Minibinder replacements against a Clostridium transglycosylase

Target, a transglycosylase from Clostridium: MATIKYKVIKCDECNHEFKLKPKIMKVKTINNQINSESVDRHYFLCPKCKHRYVVMYQDQKIKDNLKSMELIRQKASELKVNDIRYERLALEHNKLKQQNLNQSRAYKRVYGS

Starting binder: EEEEESEEEERAMIELLKNMILMFADDPEEAEEIYKDLTEDKSEEAAEALFELMRDDEGASDAFRLFVSSFMEE

Here is the predicted structure of the unmutated complex.
């Protein structure tokens, strides 16, 4: 991949303008003692007001689903036009996508946006 | 301001973007089209496609939109 150009964005809380360079991105692992679940929070802070912006929560199940979805994407790309196997791959993709979106929403409710 | 990002840090950003593509693409073919843009050094085009998907998806957060918008056209 070539070098990414980062555009100026504006903080919703304080209107501070900044570039979201990779070194601003943070990952914090949250351990849930009740169910032994480990959740990674991918987030960044506004450089001025420190407001937290959570981009994504990932637990091991979400990570496993994403790996499966990448394999589904690859398999689907190898199919010829009108291959009957495509419908099954698309259904499985959507199933895993919905599982991840549901879980992501749950984490946002529990650990915050 | 000068770009001083390491290759490792940029790789982590691209990986997060790839994961967002999988989370929001409607089907594997759409995910593949966006992935091709990333692999062909067209990260701005991939981000625009993802932003449009997230605009219509109620599951997207403001943080998702801010993150993706940082890759869009100058």
């Amino acid at each position: 991949m070539a070098t990414i150009k980062y555009k100026v964005i504006k903080c919703d809380e304080c209107n501070h303008e900044f570039k979201l360079k990779p070194k601003i991105m943070k990952v914090k692992t949250i351990n849930n003692q009740i169910n032994s679940e480990s959740v990674d929070r991918h987030y960044f802070l506004c450089p001025k007001c420190k407001h937290r912006y959570v981009v994504m929560y990932q637990d091991q199940k979400i990570k496993d689903n994403l790996k499966s979805m990448e394999l589904i994407r690859q398999k689907a790309s190898e199919l010829k036009v009108n291959d009957i196997r495509y419908e099954r791959l698309a259904l499985e993709h959507n199933k895993l996508k919905q599982q991840n979106l549901n879980q992501s929403r749950a984490y946002k409710r529990v650990y915050g946006s | 301001e000068e770009e001083e990002e390491s290759e490792e840090e940029e790789r982590a950003m691209i990986e997060l973007l790839k994961n967002m593509i999988l989370m929001f693409a409607d089907d594997p073919e759409e995910a593949e089209e966006i992935y091709k843009d990333l692999t062909e050094d067209k990260s701005e085009e991939a981000a625009e496609a993802l932003f449009e998907l997230m605009r219509d998806d109620e599951g997207a957060s403001d943080a998702f939109r801010l993150f993706v918008s940082s890759f869009m056209e100058e």

The site combines a strand surface, including target Ile9, Phe44 and Tyr53 to Met56, with a helical face bearing Arg73, Tyr86 and Lys97. All structures and binding effects here are computed, not measured. Each trial modifies the best design so far, called the parent. Replaced residues belong to the binder, and their contact partners to the target.

Trial 1 makes F64Y, L66E and F67L in helix 4. Phe64 rests on target Val55 and Met56, Leu66 on Ile9, Phe44 and Tyr53, and Phe67 on Leu20, Met25 and Val55. On this prediction, the set would weaken binding. Tyr64 adds a hydrogen bond to the Val55 backbone, but Leu67 keeps only Leu20, and Glu66 trades its packing for a position near the like-charged Asp12. Lost nonpolar contact probably outweighs the new bond.

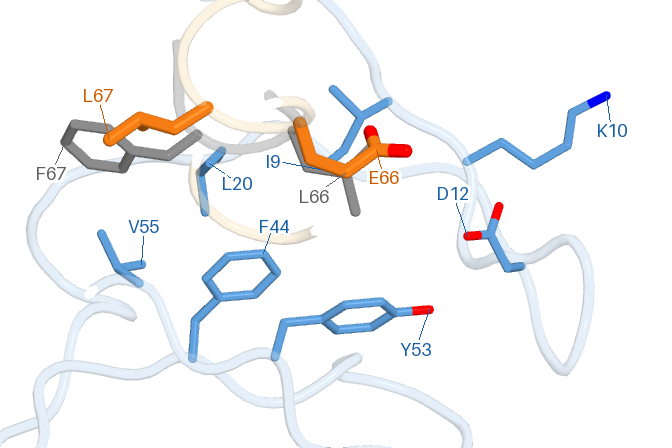
L66E and F67L near target Ile9, Asp12, Leu20 and Phe44, with old side chains gray, new ones orange and target residues blue. Dashes in these pictures mark polar contacts in a single prediction; the text counts only contacts that most of the models share.

Trial 2 makes E5Q, D27L and S70H. Glu5 touches target Lys21 and Pro22, Asp27 hydrogen-bonds to Tyr86, and Ser70 pairs backbone to backbone with Lys7. Adding these replacements should make binding weaker. His70 reaches Tyr6 and Leu20, but all the old contacts go. The missing hydrogen bonds are a plausible cause.

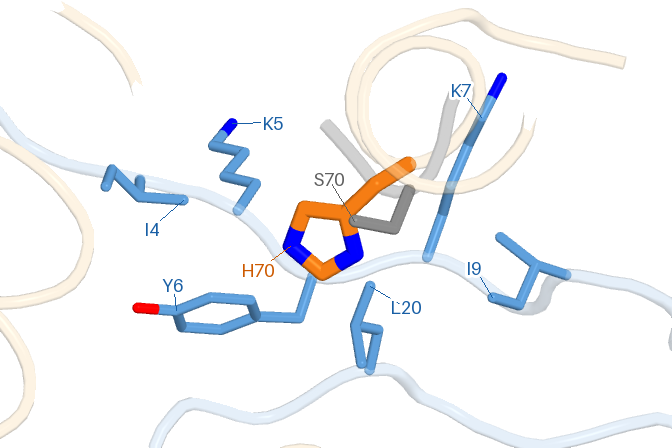
S70H beside target Tyr6, Lys7 and Leu20.

Trial 3 makes D57E, at a loop residue that grazes target Leu101 and Arg105. The modeled complex suggests that binding is about unchanged, so the parent stays. Glu57 keeps the charge and only brushes Leu101.

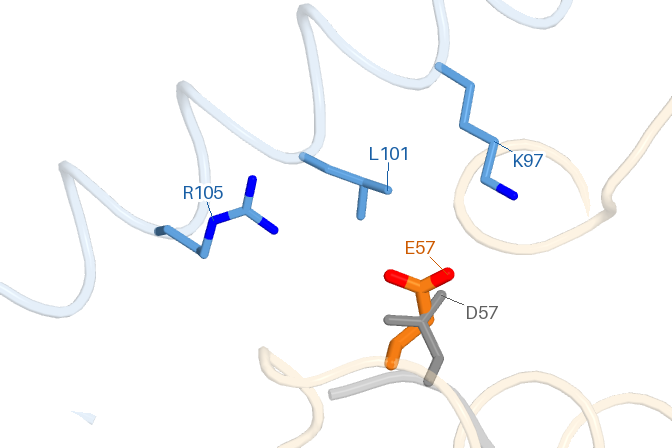
D57E near target Leu101 and Arg105.

Trial 4 makes E2D, N19D and E44K. Asn19, in helix 1, lies against target Met56 and Leu66, while both glutamates are peripheral. No net effect on binding is predicted, and the set is not kept. Asp19, similar in size, retains the packing and hydrogen-bonds to Gln58. That gain may be offset as binder Phe24 loses Lys97 and Leu101.

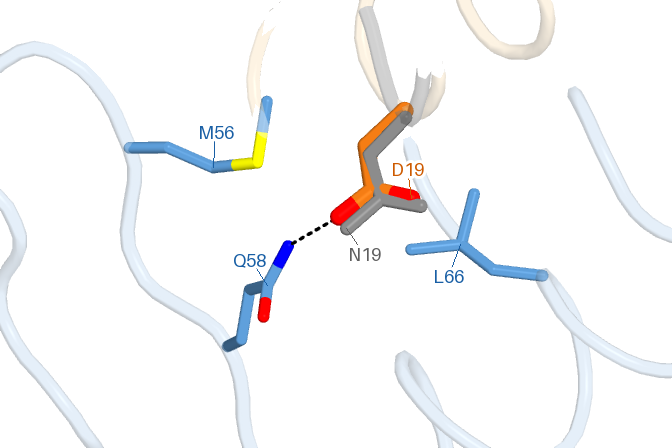
N19D with target Met56, Gln58 and Leu66.

Trial 5 makes A12Y, F24Y and E29K. Ala12 has no stable partner, Phe24 contacts target Lys97 and Leu101, and Glu29 contacts Tyr86. The result is probably a better binder, and it becomes the parent. Tyr12 settles against Met25, Val27 and His42 and hydrogen-bonds to the histidine, while the other two positions keep their contacts. A ring covering surface that alanine cannot reach is the likeliest explanation, though it is not tested alone.

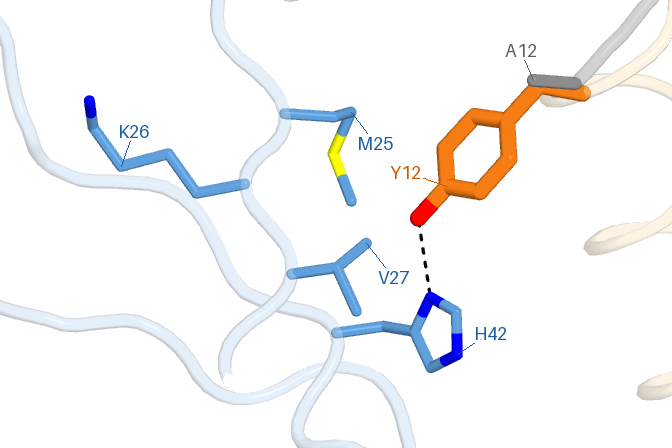
A12Y beside target Met25, Val27 and His42.

Trial 6 makes M20V, D27S and E73P. Met20 touches target Val55, Asp27 hydrogen-bonds to Tyr86, and Glu73 skims Lys7. For this variant, binding probably improves, and all three are carried forward. Val20 packs on Met56, and Ser27 preserves the Tyr86 bond without a charge. Nearby, binder Leu16 gains His42 and Val55, and the backbone of binder Asp26 bonds to Asn94. The fit may be closer, but no single replacement can be credited.

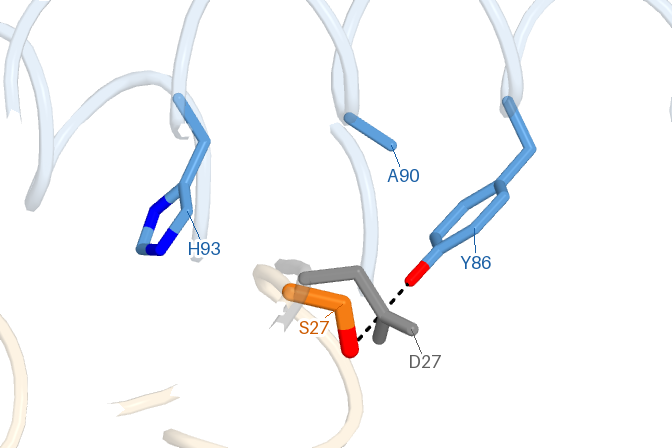
D27S with target Tyr86, Ala90 and His93.

Trial 7 makes L16H, S69N and E74R. Leu16 sits against target His42, Val55 and Met56, Ser69 grazes Lys7 and Ile9, and Glu74 touches Lys7 and bonds to the Val8 backbone. On this prediction, binding would be weaker. His16 hydrogen-bonds to His42 but leaves Val55, and binder Tyr12 loses its packing on Val27 and His42. Arg74 gives up the Val8 bond. A polar ring at 16 may unsettle its neighbor.

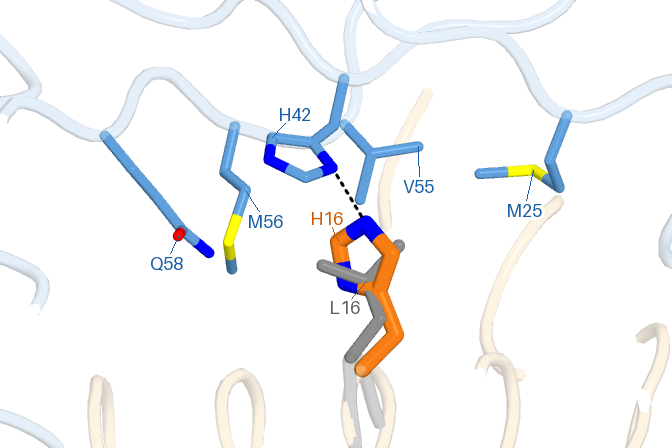
L16H among target Met25, His42, Val55 and Met56.

Trial 8 makes D26Y, E32K and A60S. Asp26 forms a salt bridge with target Lys97 and a backbone bond with Asn94, Glu32 pairs with Arg73, and Ala60 brushes Lys108. These replacements should loosen binding. Tyr26 makes only glancing contact, and Lys32 puts a positive charge beside Arg73. This basic face appears to prefer acidic partners.

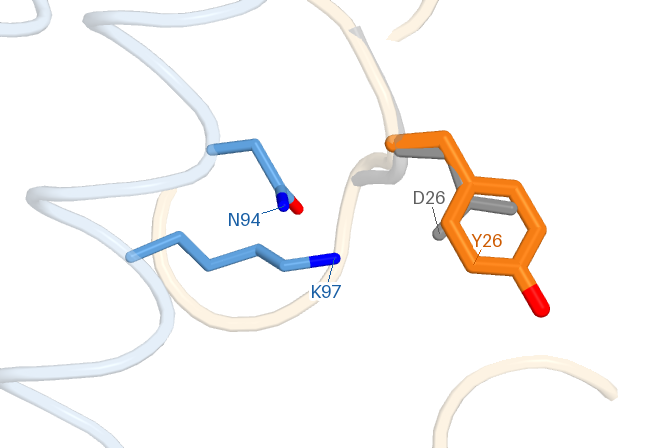
D26Y near target Asn94 and Lys97.

Trial 9 makes D57N, D62Y and L66K. Asp57 now pairs with target Arg105, Asp62 lies near the like-charged Asp12, and Leu66 covers Ile9, Phe44 and Tyr53. The modeled complex suggests looser binding. Tyr62 hydrogen-bonds to Asp12 and Lys66 forms a salt bridge with it, yet the Arg105 bridge and the packing on Ile9 and Phe44 disappear. Exposed polar pairs compete with water and may not repay those losses.

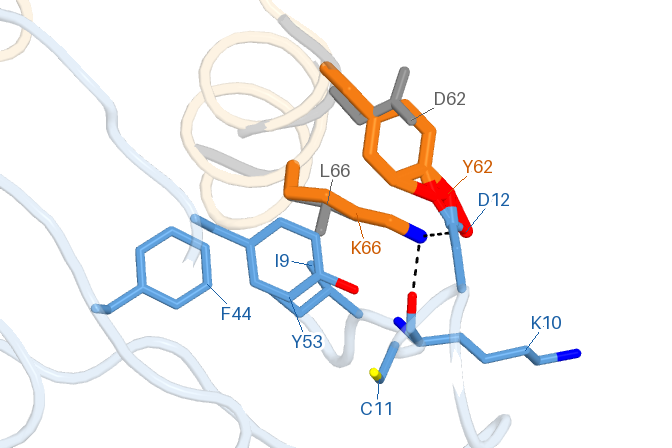
L66K and D62Y near target Ile9, Asp12, Phe44 and Tyr53.

Trial 10 makes Y12A, V20A and K29E. Tyr12 covers target Met25, Val27 and His42, Val20 touches Met56, and Lys29 packs on Tyr86 and bonds to it through the backbone. What follows is a predicted impairment of binding. Ala12 has no lasting contact, Ala20 hardly reaches Met56, and the Tyr86 hydrogen bonds from binder positions 27 and 29 both go. This supports the value of Tyr12 without isolating it.

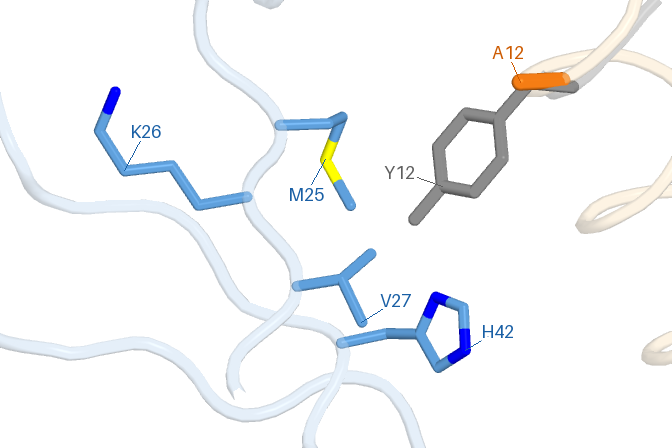
Y12A beside target Met25, Val27 and His42.

Trial 11 makes F64I alone. Phe64 began on target Val55 and Met56 but holds no consistent contact in this parent. The variant is probably a better binder and becomes the new parent. Ile64 packs on Val55, so the gain belongs to this replacement. A compact, branched side chain seems to fit here better than a ring.

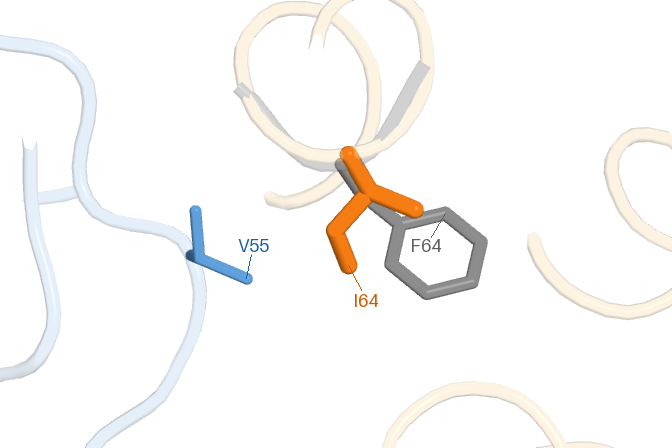
F64I next to target Val55.

Trial 12 makes R11Y, M23H and A63V. Arg11 has no regular partner, Met23 lies among target Met56, Asn100 and Leu101, and Ala63 sits on Tyr53 and Val54. For this variant, binding probably deteriorates sharply. The new residues keep the same partners, although binder Leu16 loses Met56, so the contacts explain little of the drop. Histidine may be too polar for its surroundings, or valine too bulky.

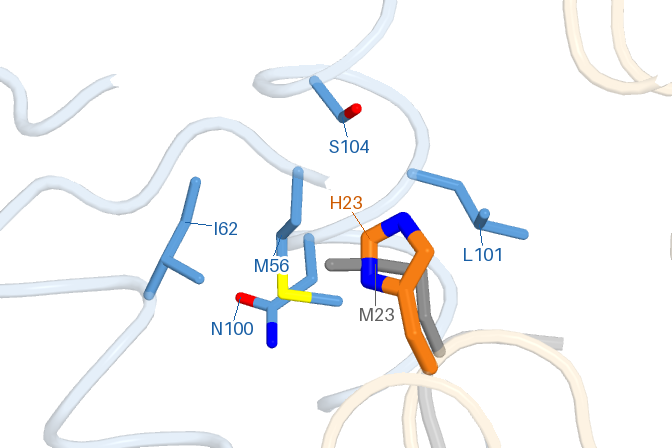
M23H among target Met56, Asn100 and Leu101.

Trial 13 makes R55E, E58D and A60P. Of the old residues, only Ala60 reaches the target, faintly, at Lys108. On this prediction, binding would be essentially no different, and the parent is retained. None of the new side chains holds a contact, which fits positions at the margin of the site.

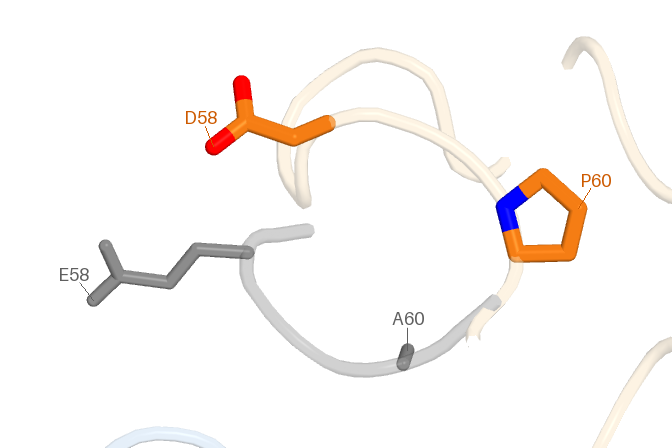
A60P and E58D, with the old binder laid onto the new pose and no target residue close enough to draw.

Trial 14 makes E9W, N19Y and S27T. Glu9 touches target Pro22, Asn19 touches Met56 and Leu66, and Ser27 bonds to Tyr86. Adding these should make binding much weaker. The larger rings find no new partners, and Thr27 loses the hydrogen bond. Binder Val20, Met23 and Tyr24 also shed contacts, suggesting that extra bulk shifts helix 1.

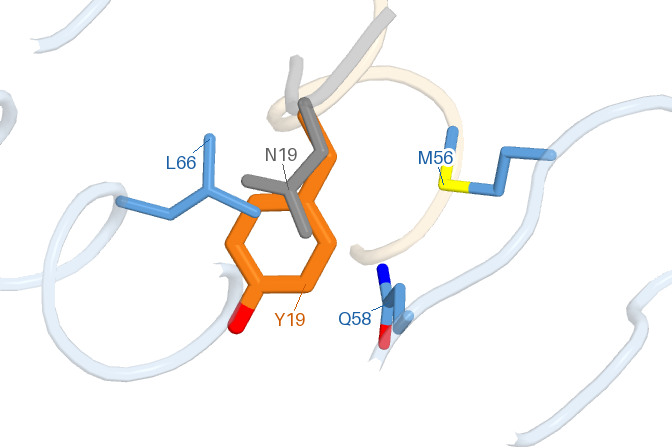
N19Y with target Met56, Gln58 and Leu66.

Trial 15 makes E7F, M23L and F67M. Glu7 grazes target Met1, Met23 spans Met56, Asn100 and Leu101, and Phe67 rests on Leu20 and Val55. The modeled complex suggests weaker binding. Phe7 finds no partner and Met67 keeps the existing ones, but Leu23 and binder Val20 both lose Met56. Leucine may lack methionine's reach.

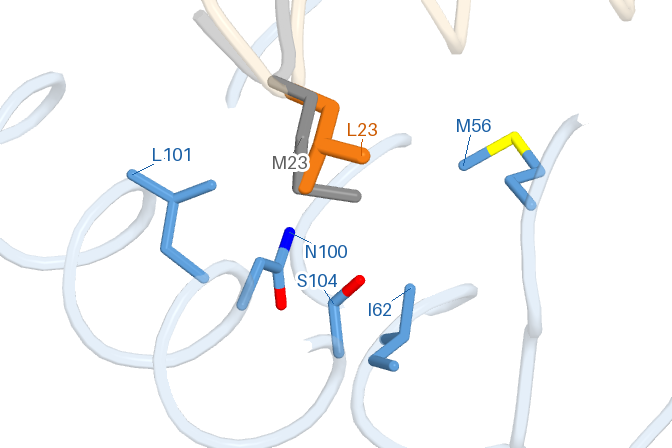
M23L among target Met56, Asn100 and Leu101.

Trial 16 makes E10R, E32D and E74D. Glu10 skims the target's N-terminal loop, Glu32 pairs with Arg73, and Glu74 packs on Lys7. The expected effect on binding is an impairment. Arg10 bonds to the Ala2 backbone and packs on Ile4, Asp32 keeps the salt bridge, and Asp74 slips away from Lys7. These contacts offer no clear explanation.

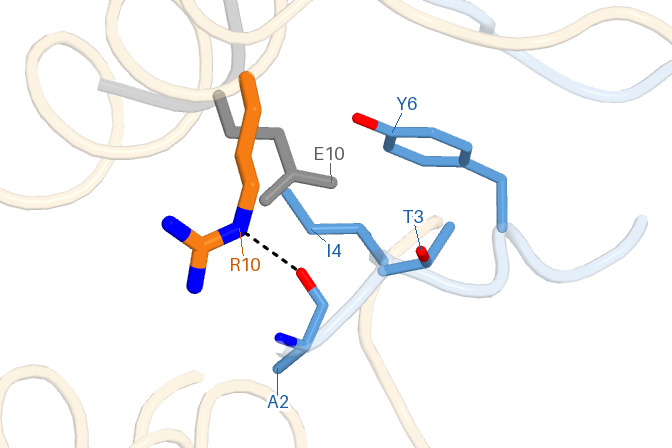
E10R beside target Ala2, Thr3, Ile4 and Tyr6.

Trial 17 makes L16E, K29P and L66F. Leu16 touches target His42, Val55 and Met56, Lys29 bonds to Tyr86 through its backbone, and Leu66 covers Ile9, Phe44 and Tyr53. This is probably a far worse binder. Glu16 keeps only His42, while binder Tyr12 loses His42 and Val27, echoing L16H. Pro29 has no amide hydrogen to donate and loses its bond. Phe66 leaves Ile9 and Phe44, so nonpolar character alone seems insufficient there.

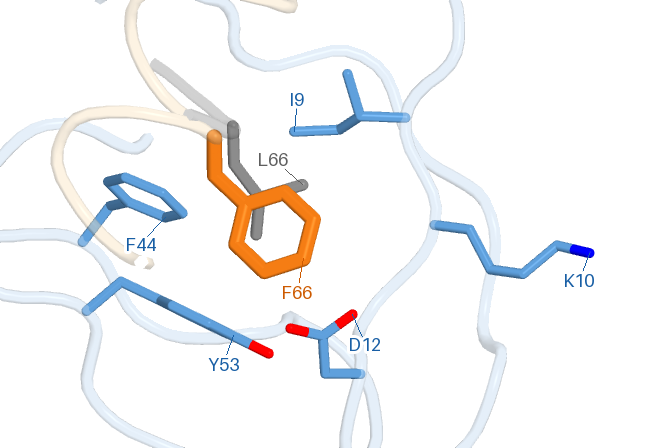
L66F near target Ile9, Lys10, Phe44 and Tyr53.

The best design comes from trial 11 and is predicted to bind far better than the start. It carries A12Y, M20V, F24Y, D27S, E29K, F64I and E73P.

Final binder: EEEEESEEEERYMIELLKNVILMYADSPKEAEEIYKDLTEDKSEEAAEALFELMRDDEGASDAIRLFVSSFMPE

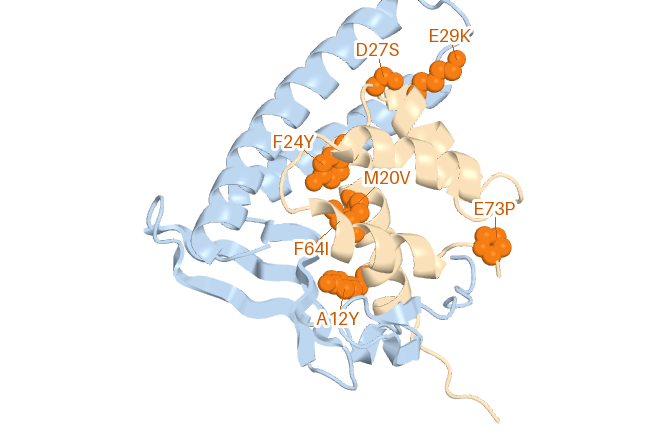
The final complex, with the target pale blue, the binder pale orange and side chains that differ from the start as orange spheres.

The predictions favor well-fitted nonpolar side chains over the target's strands. In the binder, that means tyrosine at 12 against Met25, Val27 and His42, leucine at 16, and valine at 20 and methionine at 23 on Met56. Helix 4 supplies alanine at 63, isoleucine at 64 on Val55, leucine at 66 on Ile9, Phe44 and Tyr53, and phenylalanine at 67. Only the preference at 64 is tested alone.

Along the target's helices, the predictions favor binder acids at 26, 32 and 57, facing Lys97, Arg73 and Arg105. They also favor serine at 27 and a free backbone amide at 29 for Tyr86, and, back on the strands, the pairing of binder Ser70 with Lys7. They argue against polar residues at 16 or 66, a large ring at 19, proline at 29, a positive charge at 32, and trading established packing for a new hydrogen bond or salt bridge.